Scientist: How does a helical minibinder cover a surface where oily side chains lie right beside charged ones? That is the problem at this site on an HxlR family transcriptional regulator from Pseudomonadota.

The target sequence is: MRWNELEKECCSIARITSIIGDRWTLLIVRECFLGVTRFDAFEERLGISKRILTERLQKLVENFILVKVPYQQHPLRLEYQLTSKGRELYPILRTMQHWGDKHLSGKAGRPSVVVHSCGRPSDPLVLCSECGEPLDGQHSHAFKGPGGQKNRHLPPLPAGISLKGTVADVKRGRRSAVDS

The starting binder is: MAELMQQFSDYEEILEILQEPLKFTQQNSDEDDEEGQAFIEELKELIATAKEKKEEVKEAMEMEMAMEMAQQ

Computed backbone of the complex, before any changes:
């Protein structure tokens, strides 16, 4: 079973896993957020083989997470840049980092600190878009969505619950549930 | 709908970003430049794919709007 079978699943987690679910791809994306754009720099910083790096970068380009941009012509030399779609992975990466800092740090503490433009060390908070409470698996229940009607493992969405008007479309600082 | 609008905007940006590399490489590569010609072909394929994906999103947006109006 391979990524095209995973892509056919009516599951957004399975779909994103087909793109970033190997041990290298998220680390490559992390380097992009640290400003790395050149193939040789990715290779050196990650210790990844050229063959694997080529495959992972191409997959990111084919999924429009990265674009290749020439910076020299004779010979042609390319650098990799994040798209807006790719930049949306940042909060996901930070949430993984936060979990790792919390549960996997050694005696010396977290390996790195991220300082936000507000001047403070910052950690992500993941909140319900509708009420502002922290997301908690014991207080969340999954149902079929419009794209998942063939999913045999989820119950139908109750008739009184509307998908219309959710705050999932967040443009730069605008959130209806937490705008106070 | 908000998810579809974001996808549409992403593909618009992708198509915009891809224009400059394509134009630049076409202007600076001749037929004997195998690397340049291969890159041109790659860019054309990515542009075609992005256009197709954008059209699919547009159709999904139109379908959702039509269903919302049918419920009024």
């Amino acid at each position: 079973m391979r990524w095209n079978e995973l892509e056919k699943e009516c599951c957004s987690i399975a779909r994103i896993t087909s793109i970033i679910g190997d041990r290298w791809t998220l680390l490559i994306v992390r380097e992009c957020f640290l400003g790395v754009t050149r193939f040789d720099a990715f290779e050196e910083r990650l210790g990844i083989s050229k063959r694997i790096l080529t495959e992972r970068l191409q997959k990111l380009v084919e999924n429009f997470i990265l674009v290749k941009v020439p910076y020299q012509q004779h010979p042609l030399r390319l650098e990799y840049q994040l798209t807006s779609k790719g930049r949306e992975l940042y909060p996901i990466l930070r949430t993984m980092q936060h979990w790792g800092d919390k549960h996997l740090s050694g005696k010396a503490g977290r390996p790195s600190v991220v300082v936000h433009s507000c001047g403070r060390p910052s950690d992500p908070l993941v909140l319900c878009s509708e009420c502002g409470e922290p997301l908690d698996g014991q207080h969340s229940h999954a149902f079929k969505g419009p794209g998942g009607q063939k999913n045999r493992h989820l119950p139908p969405l109750p008739a009184g619950i509307s998908l219309k008007g959710t705050v999932a479309d967040v443009k730069r600082g605008r959130r209806s549930a937490v705008d106070s | 709908m908000a998810e579809l609008m974001q996808q549409f905007s992403d593909y618009e940006e992708i198509l915009e970003i891809l224009q400059e590399p394509l134009k630049f490489t076409q202007q600076n590569s001749d037929e004997d430049d195998e690397e340049g010609q291969a890159f041109i072909e790659e860019l054309k394929e990515l542009i075609a794919t992005a256009k197709e994906k954008k059209e699919e999103v547009k159709e999904a947006m139109e379908m959702e709007m039509a269903m919302e109006m049918a419920q009024q």

Colleague: Two binder helices share the job. Tyr11, Ile14, Leu46, Thr49 and Ala50 gather around target Phe64, while Glu13 and Glu42 pair with target Arg87 and Lys68, respectively. All structures and outcomes here are computed, with no measurements behind them.

Scientist: For the first trial, could p.Glu3Asp weaken the interaction?

Colleague: Unlikely; predicted binding stays similar. Glu3, early in helix 1, only grazes target Thr166 and Ala168, and the shorter aspartate makes no lasting contact. There seems little to lose. The starting design remains the running best.

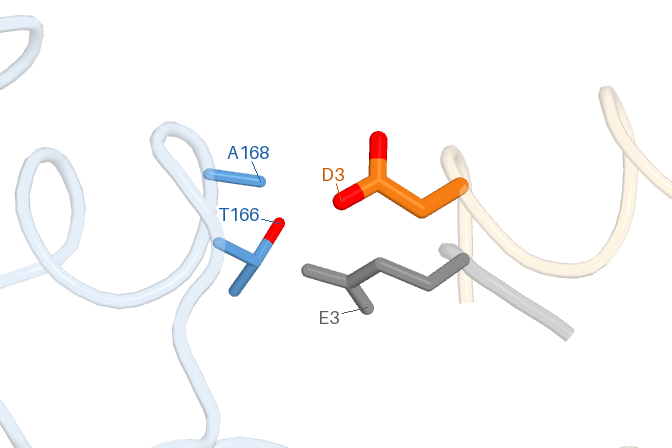
The p.Glu3Asp site with target Thr166 and Ala168, showing the old side chain in gray, the new in orange and target residues in blue. These views use one predicted model apiece and draw its polar contacts as dashes; some don't hold up in repeat predictions, and the text doesn't count them.

Scientist: So if I introduce p.Pro21Phe/p.Phe39Trp, does binding go down?

Colleague: Yes, it is predicted to drop sharply. Pro21 in helix 1 rests on target Pro70, and Phe39 in helix 2 on target Lys68, Pro70, Leu76 and Leu78. The variant cannot be placed reliably. Two larger rings may crowd this patch, but neither can be blamed separately.

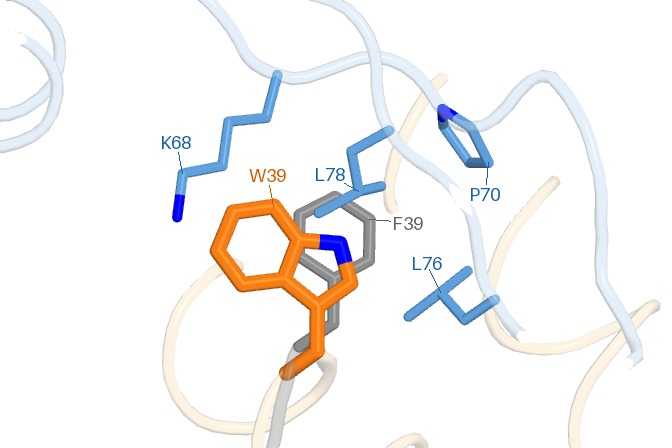
The p.Phe39Trp mutation laid onto the earlier pose, with target Lys68, Pro70, Leu76 and Leu78.

Scientist: Does p.Thr25Leu/p.Asp33Gln/p.Glu35Val make this a better binder?

Colleague: No, a worse one, by prediction. In helix 1, Thr25 skims target Pro70 and Gln73, whereas leucine lies against target Leu76. Loop residue 33 loses its faint contact with target Gln73 and His74, and residue 35 in helix 2 still only brushes target Leu76. The binder also shifts, losing contacts such as Phe24 against target Pro70.

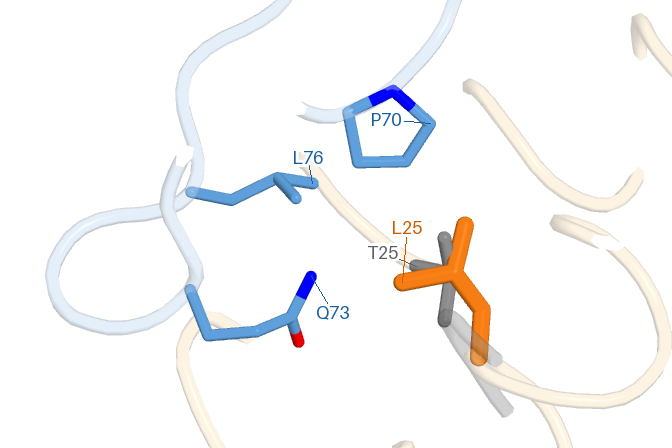
The p.Thr25Leu site with target Pro70, Gln73 and Leu76.

Scientist: Could p.Asp33Ser alone weaken the interaction?

Colleague: Yes, weaker binding is expected. Serine gives up aspartate's light contact with target Gln73 and His74, and binder Asn28 loses its backbone hydrogen bond to that histidine. Aspartate may help shape the loop, which would also fit the previous trial.

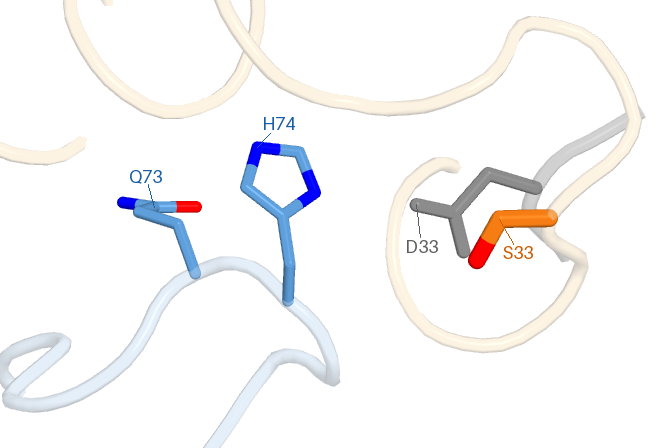
The p.Asp33Ser site with target Gln73 and His74.

Scientist: If I introduce p.Pro21Thr, does binding go down?

Colleague: No, predicted binding goes up, making this the running best. Both residues sit against target Pro70. Elsewhere, Tyr11 gains a hydrogen bond to target Lys85 and Asp10 meets target Ser84, though Gln6 and Asn28 lose hydrogen bonds. Threonine restores the backbone NH that proline lacks, perhaps relaxing helix 1 without adding much bulk.

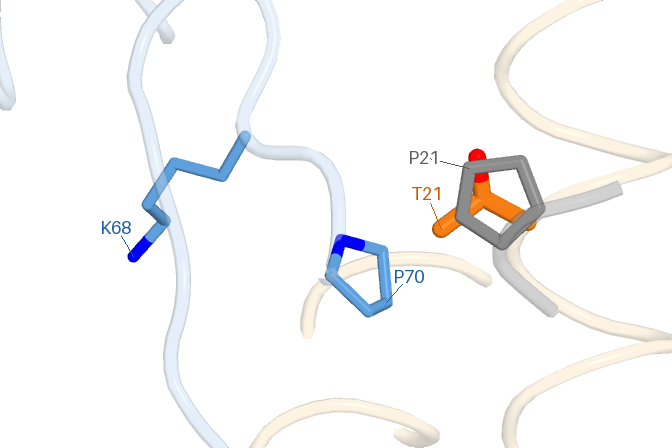
The p.Pro21Thr site with target Lys68 and Pro70.

Scientist: Does adding p.Ser9Ala/p.Phe39Glu/p.Thr49Ile improve it?

Colleague: No, the prediction is about the same. Glu39 trades the ring's packing against target Lys68 and Leu76 for a salt bridge to that lysine, still touching target Leu78. Binder Phe24 and Thr25 now cover target Leu76, possibly compensating. Residue 9 in helix 1 stays off the interface, and residue 49 in helix 2 stays on target Phe64.

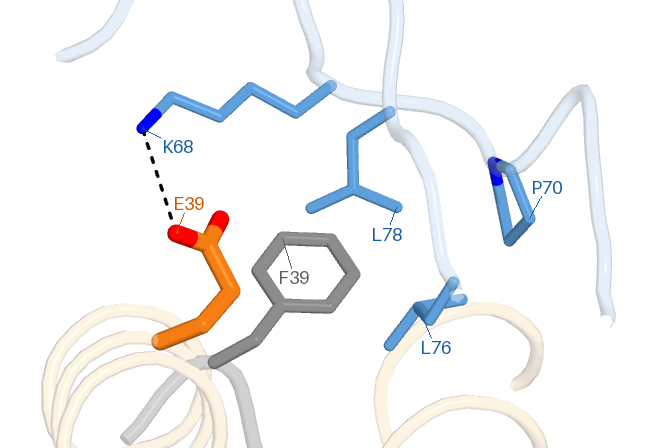
The p.Phe39Glu site with target Lys68, Pro70, Leu76 and Leu78.

Scientist: Could p.Phe39Asp/p.Lys51Glu weaken the interaction?

Colleague: Yes, that is the prediction. Asp39 loses the ring's packing, hardly reaches target Leu78 and forms no salt bridge. It may be too short to do what glutamate does. Residue 51 in helix 2 has no stable target contact either way, but its charge reversal could contribute.

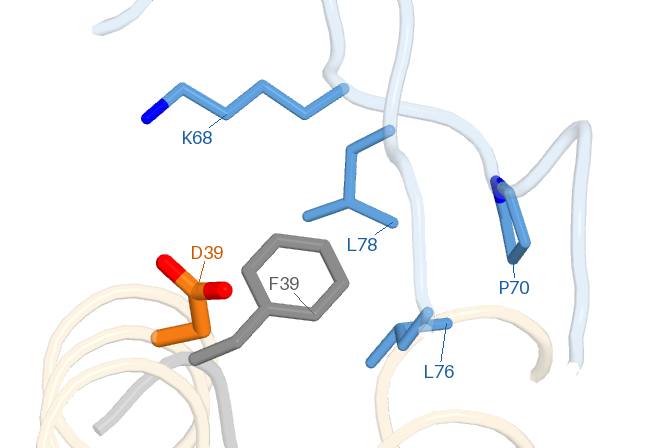
The p.Phe39Asp site with target Lys68, Pro70, Leu76 and Leu78.

Scientist: So if I introduce just p.Thr25Leu, does binding go down?

Colleague: No, modelled binding holds steady. A glancing contact with target Pro70 gives way to packing against target Leu76. That nonpolar pairing brings no clear gain alone, so the running best still carries only p.Pro21Thr.

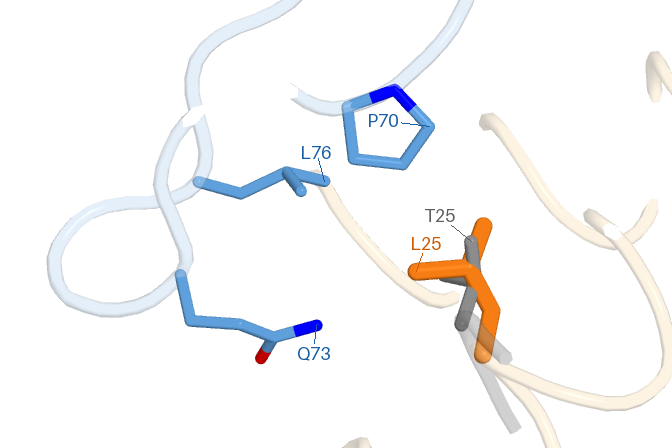
The p.Thr25Leu site with target Pro70, Gln73 and Leu76.

Scientist: Does p.Ile17Met/p.Phe39Tyr/p.Thr49Leu make a better binder?

Colleague: No, it is predicted to be worse. Residue 17 in helix 1 still meets target Val67, and residue 49 target Phe64. Tyr39 adds a hydrogen bond to the backbone of target Lys68 but leaves target Leu76. That loss or methionine's flexibility might be costly, though the contacts don't settle it.

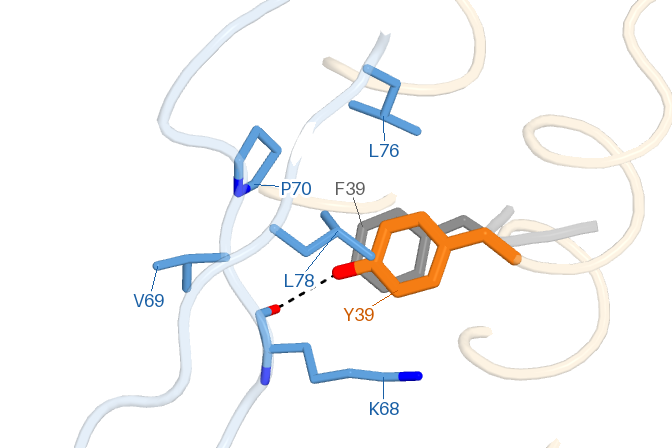
The p.Phe39Tyr site with target Lys68, Val69, Pro70, Leu76 and Leu78.

Scientist: Could p.Thr25Leu/p.Phe39Glu/p.Glu45Arg weaken the interaction?

Colleague: Unlikely; it is expected to strengthen it, and all three join the running best. Glu39 replaces the ring and forms a salt bridge with target Lys68, while Leu25 and Phe24 cover target Leu76. Asn28 gains a hydrogen bond to target Gln73, and binder Glu68 pairs with target Lys164. Residue 45 has no steady target contact before or after, though arginine might ease repulsion along the acidic helix 2. Leu25 and Glu39 each appear in earlier trials without a gain, so the combination may be what matters.

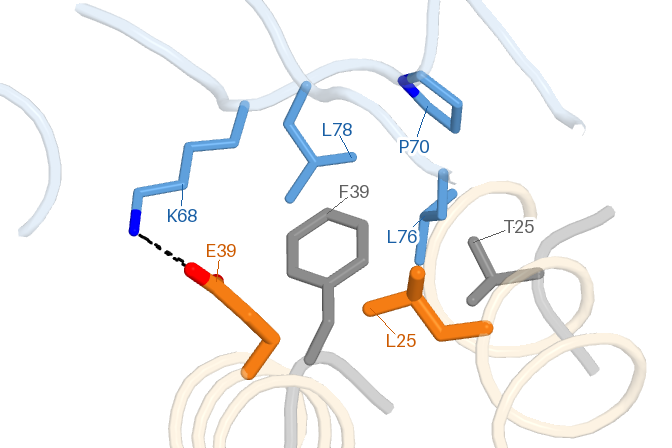
The p.Phe39Glu and p.Thr25Leu sites with target Lys68, Pro70, Leu76 and Leu78.

Scientist: If I now introduce p.Phe24Asn, does binding go down?

Colleague: No, it is predicted to hold. Phe24 in helix 1 lies against target Pro70, Gln73 and Leu76. Asparagine keeps the proline contact and hydrogen bonds to the glutamine, perhaps offsetting the lost packing. The running best keeps Phe24.

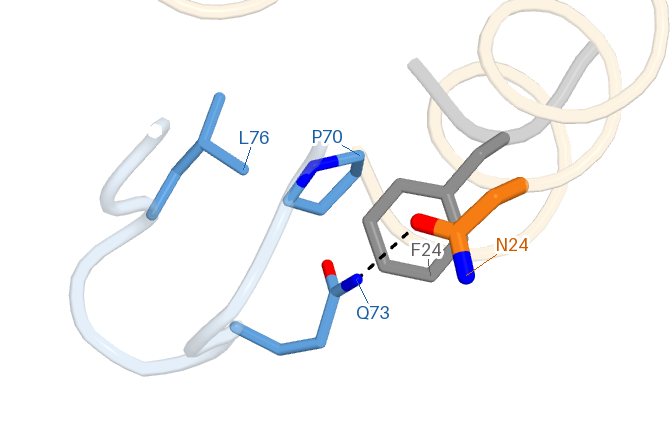
The p.Phe24Asn site with target Pro70, Gln73 and Leu76.

Scientist: Does p.Glu39Leu/p.Thr49Val make it better?

Colleague: No, computed binding is worse. Leu39 still touches target Leu78 but cannot form the salt bridge to target Lys68. Val49 stays on target Phe64, while Leu46 loses target Val61. The missing charge pair is a plausible cause, though this trial doesn't isolate it.

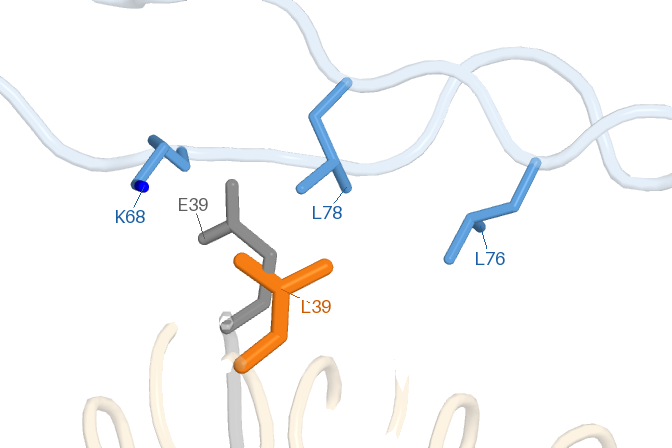
The p.Glu39Leu site with target Lys68, Leu76 and Leu78.

Scientist: Could p.Asp10Pro/p.Ile14Arg/p.Leu46Val weaken the interaction?

Colleague: Yes, the predicted loss is large, and no dependable bound arrangement emerges. Beforehand, Asp10 touches target Ser84, Ile14 meets target Phe64 and Thr83, and Leu46 in helix 2 meets target Val61 and Phe64. Proline could disrupt helix 1, arginine could force charge into an oily cluster, and valine could fall short. Any or all may be responsible.

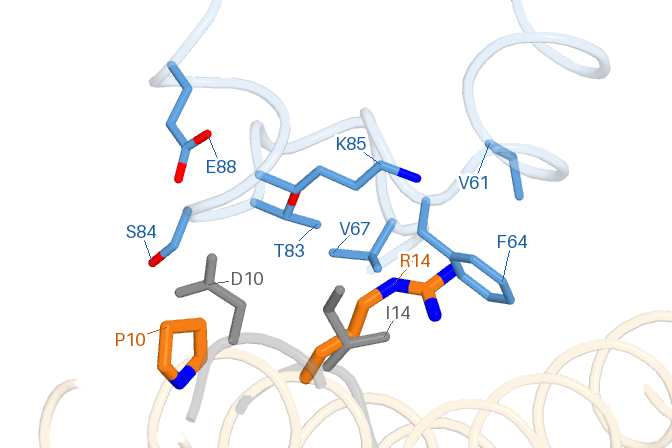
The p.Asp10Pro and p.Ile14Arg mutations laid onto the earlier pose, with target residues including Phe64, Thr83, Ser84 and Glu88.

Scientist: So if I introduce p.Ser29Thr, does binding drop?

Colleague: No, the prediction holds steady. Either loop residue merely grazes target Leu76, so the extra methyl appears to add little. Binder Glu68 loses its bridge to target Lys164 at no evident cost, suggesting that pair is dispensable.

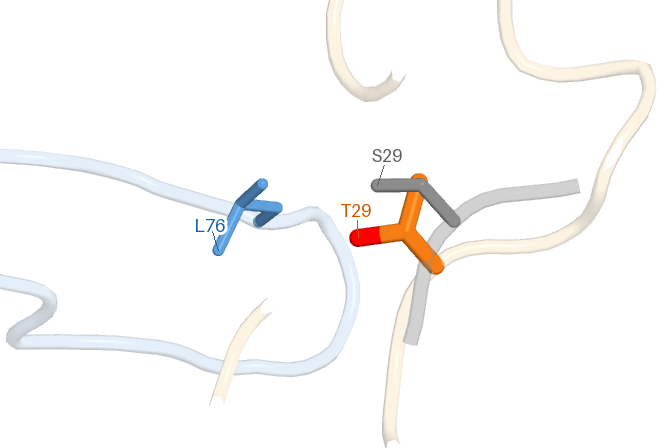
The p.Ser29Thr site with target Leu76.

Scientist: Does p.Thr49Met make this a better binder?

Colleague: No, it is modelled as much the same. Methionine rests on target Phe64 as threonine does, and Leu46 gains contact with target Glu62. Extra length seems to offer little here, and Thr49 stays.

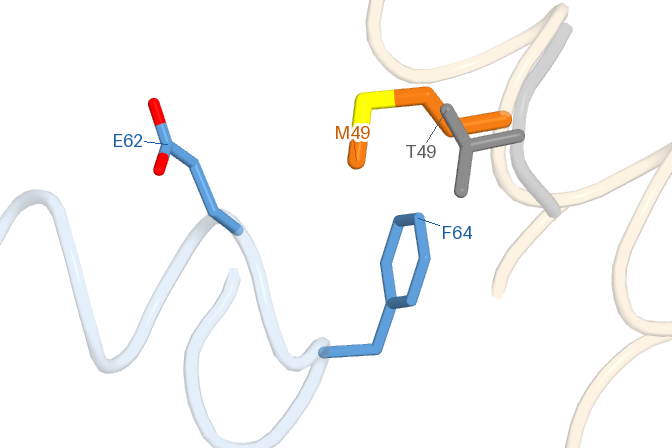
The p.Thr49Met site with target Glu62 and Phe64.

Scientist: Could p.Leu25Val/p.Leu43Gln weaken the interaction?

Colleague: Unlikely; stronger binding is predicted, and both are kept. The smaller Val25 preserves the packing against target Leu76. In helix 2, Gln43 brushes target Lys68, where leucine has no steady contact, and Thr21 gains a hydrogen bond to that lysine's backbone. The helices may settle more snugly, but neither mutation can take sole credit.

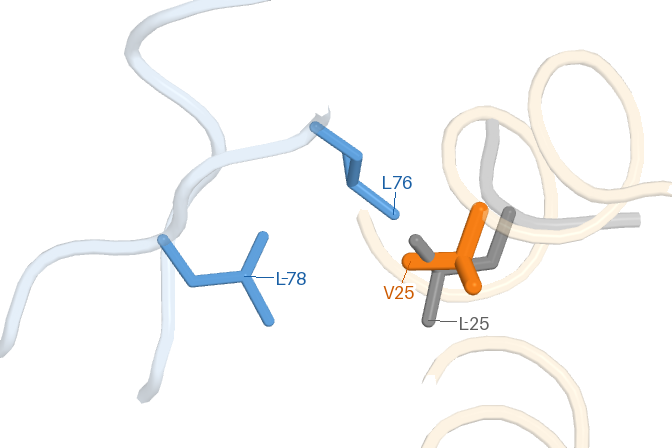
The p.Leu25Val site with target Leu76 and Leu78.

Scientist: Which design comes out best overall?

Colleague: This last one, with a confidently modelled interface and far better predicted binding than the start. It carries p.Pro21Thr/p.Thr25Val/p.Phe39Glu/p.Leu43Gln/p.Glu45Arg.

Its sequence is: MAELMQQFSDYEEILEILQETLKFVQQNSDEDDEEGQAEIEEQKRLIATAKEKKEEVKEAMEMEMAMEMAQQ

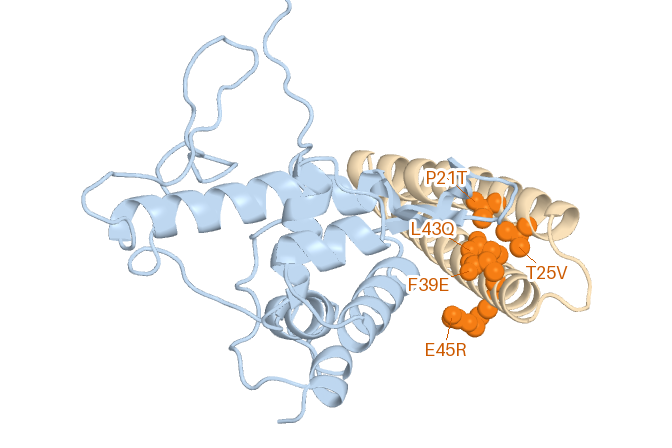
The final complex, with the target pale blue, the binder pale orange and side chains that differ from the start as orange spheres.

Scientist: What does this target want from a binder?

Colleague: The predictions favor nonpolar cover bordered by matching charges. Binder Tyr11, Ile14, Leu46, Thr49 and Ala50 surround target Phe64, Ile17 covers target Val67, and Phe24 and Val25 cover target Leu76. Glu13 pairs with target Arg87, and Glu39 and Glu42 with target Lys68, although several of these roles rest on modelled contacts alone. Threonine at binder position 21, beside target Pro70, is the only gain traced to a single mutation. Binder positions 3, 24, 29 and 49 tolerate some change.

The predictions argue against replacing binder Asp33. From combined mutations, and so less certainly, they also disfavor larger rings at binder positions 21 and 39, aspartate or leucine at 39, and proline, charge or shorter side chains in and around the cluster on target Phe64.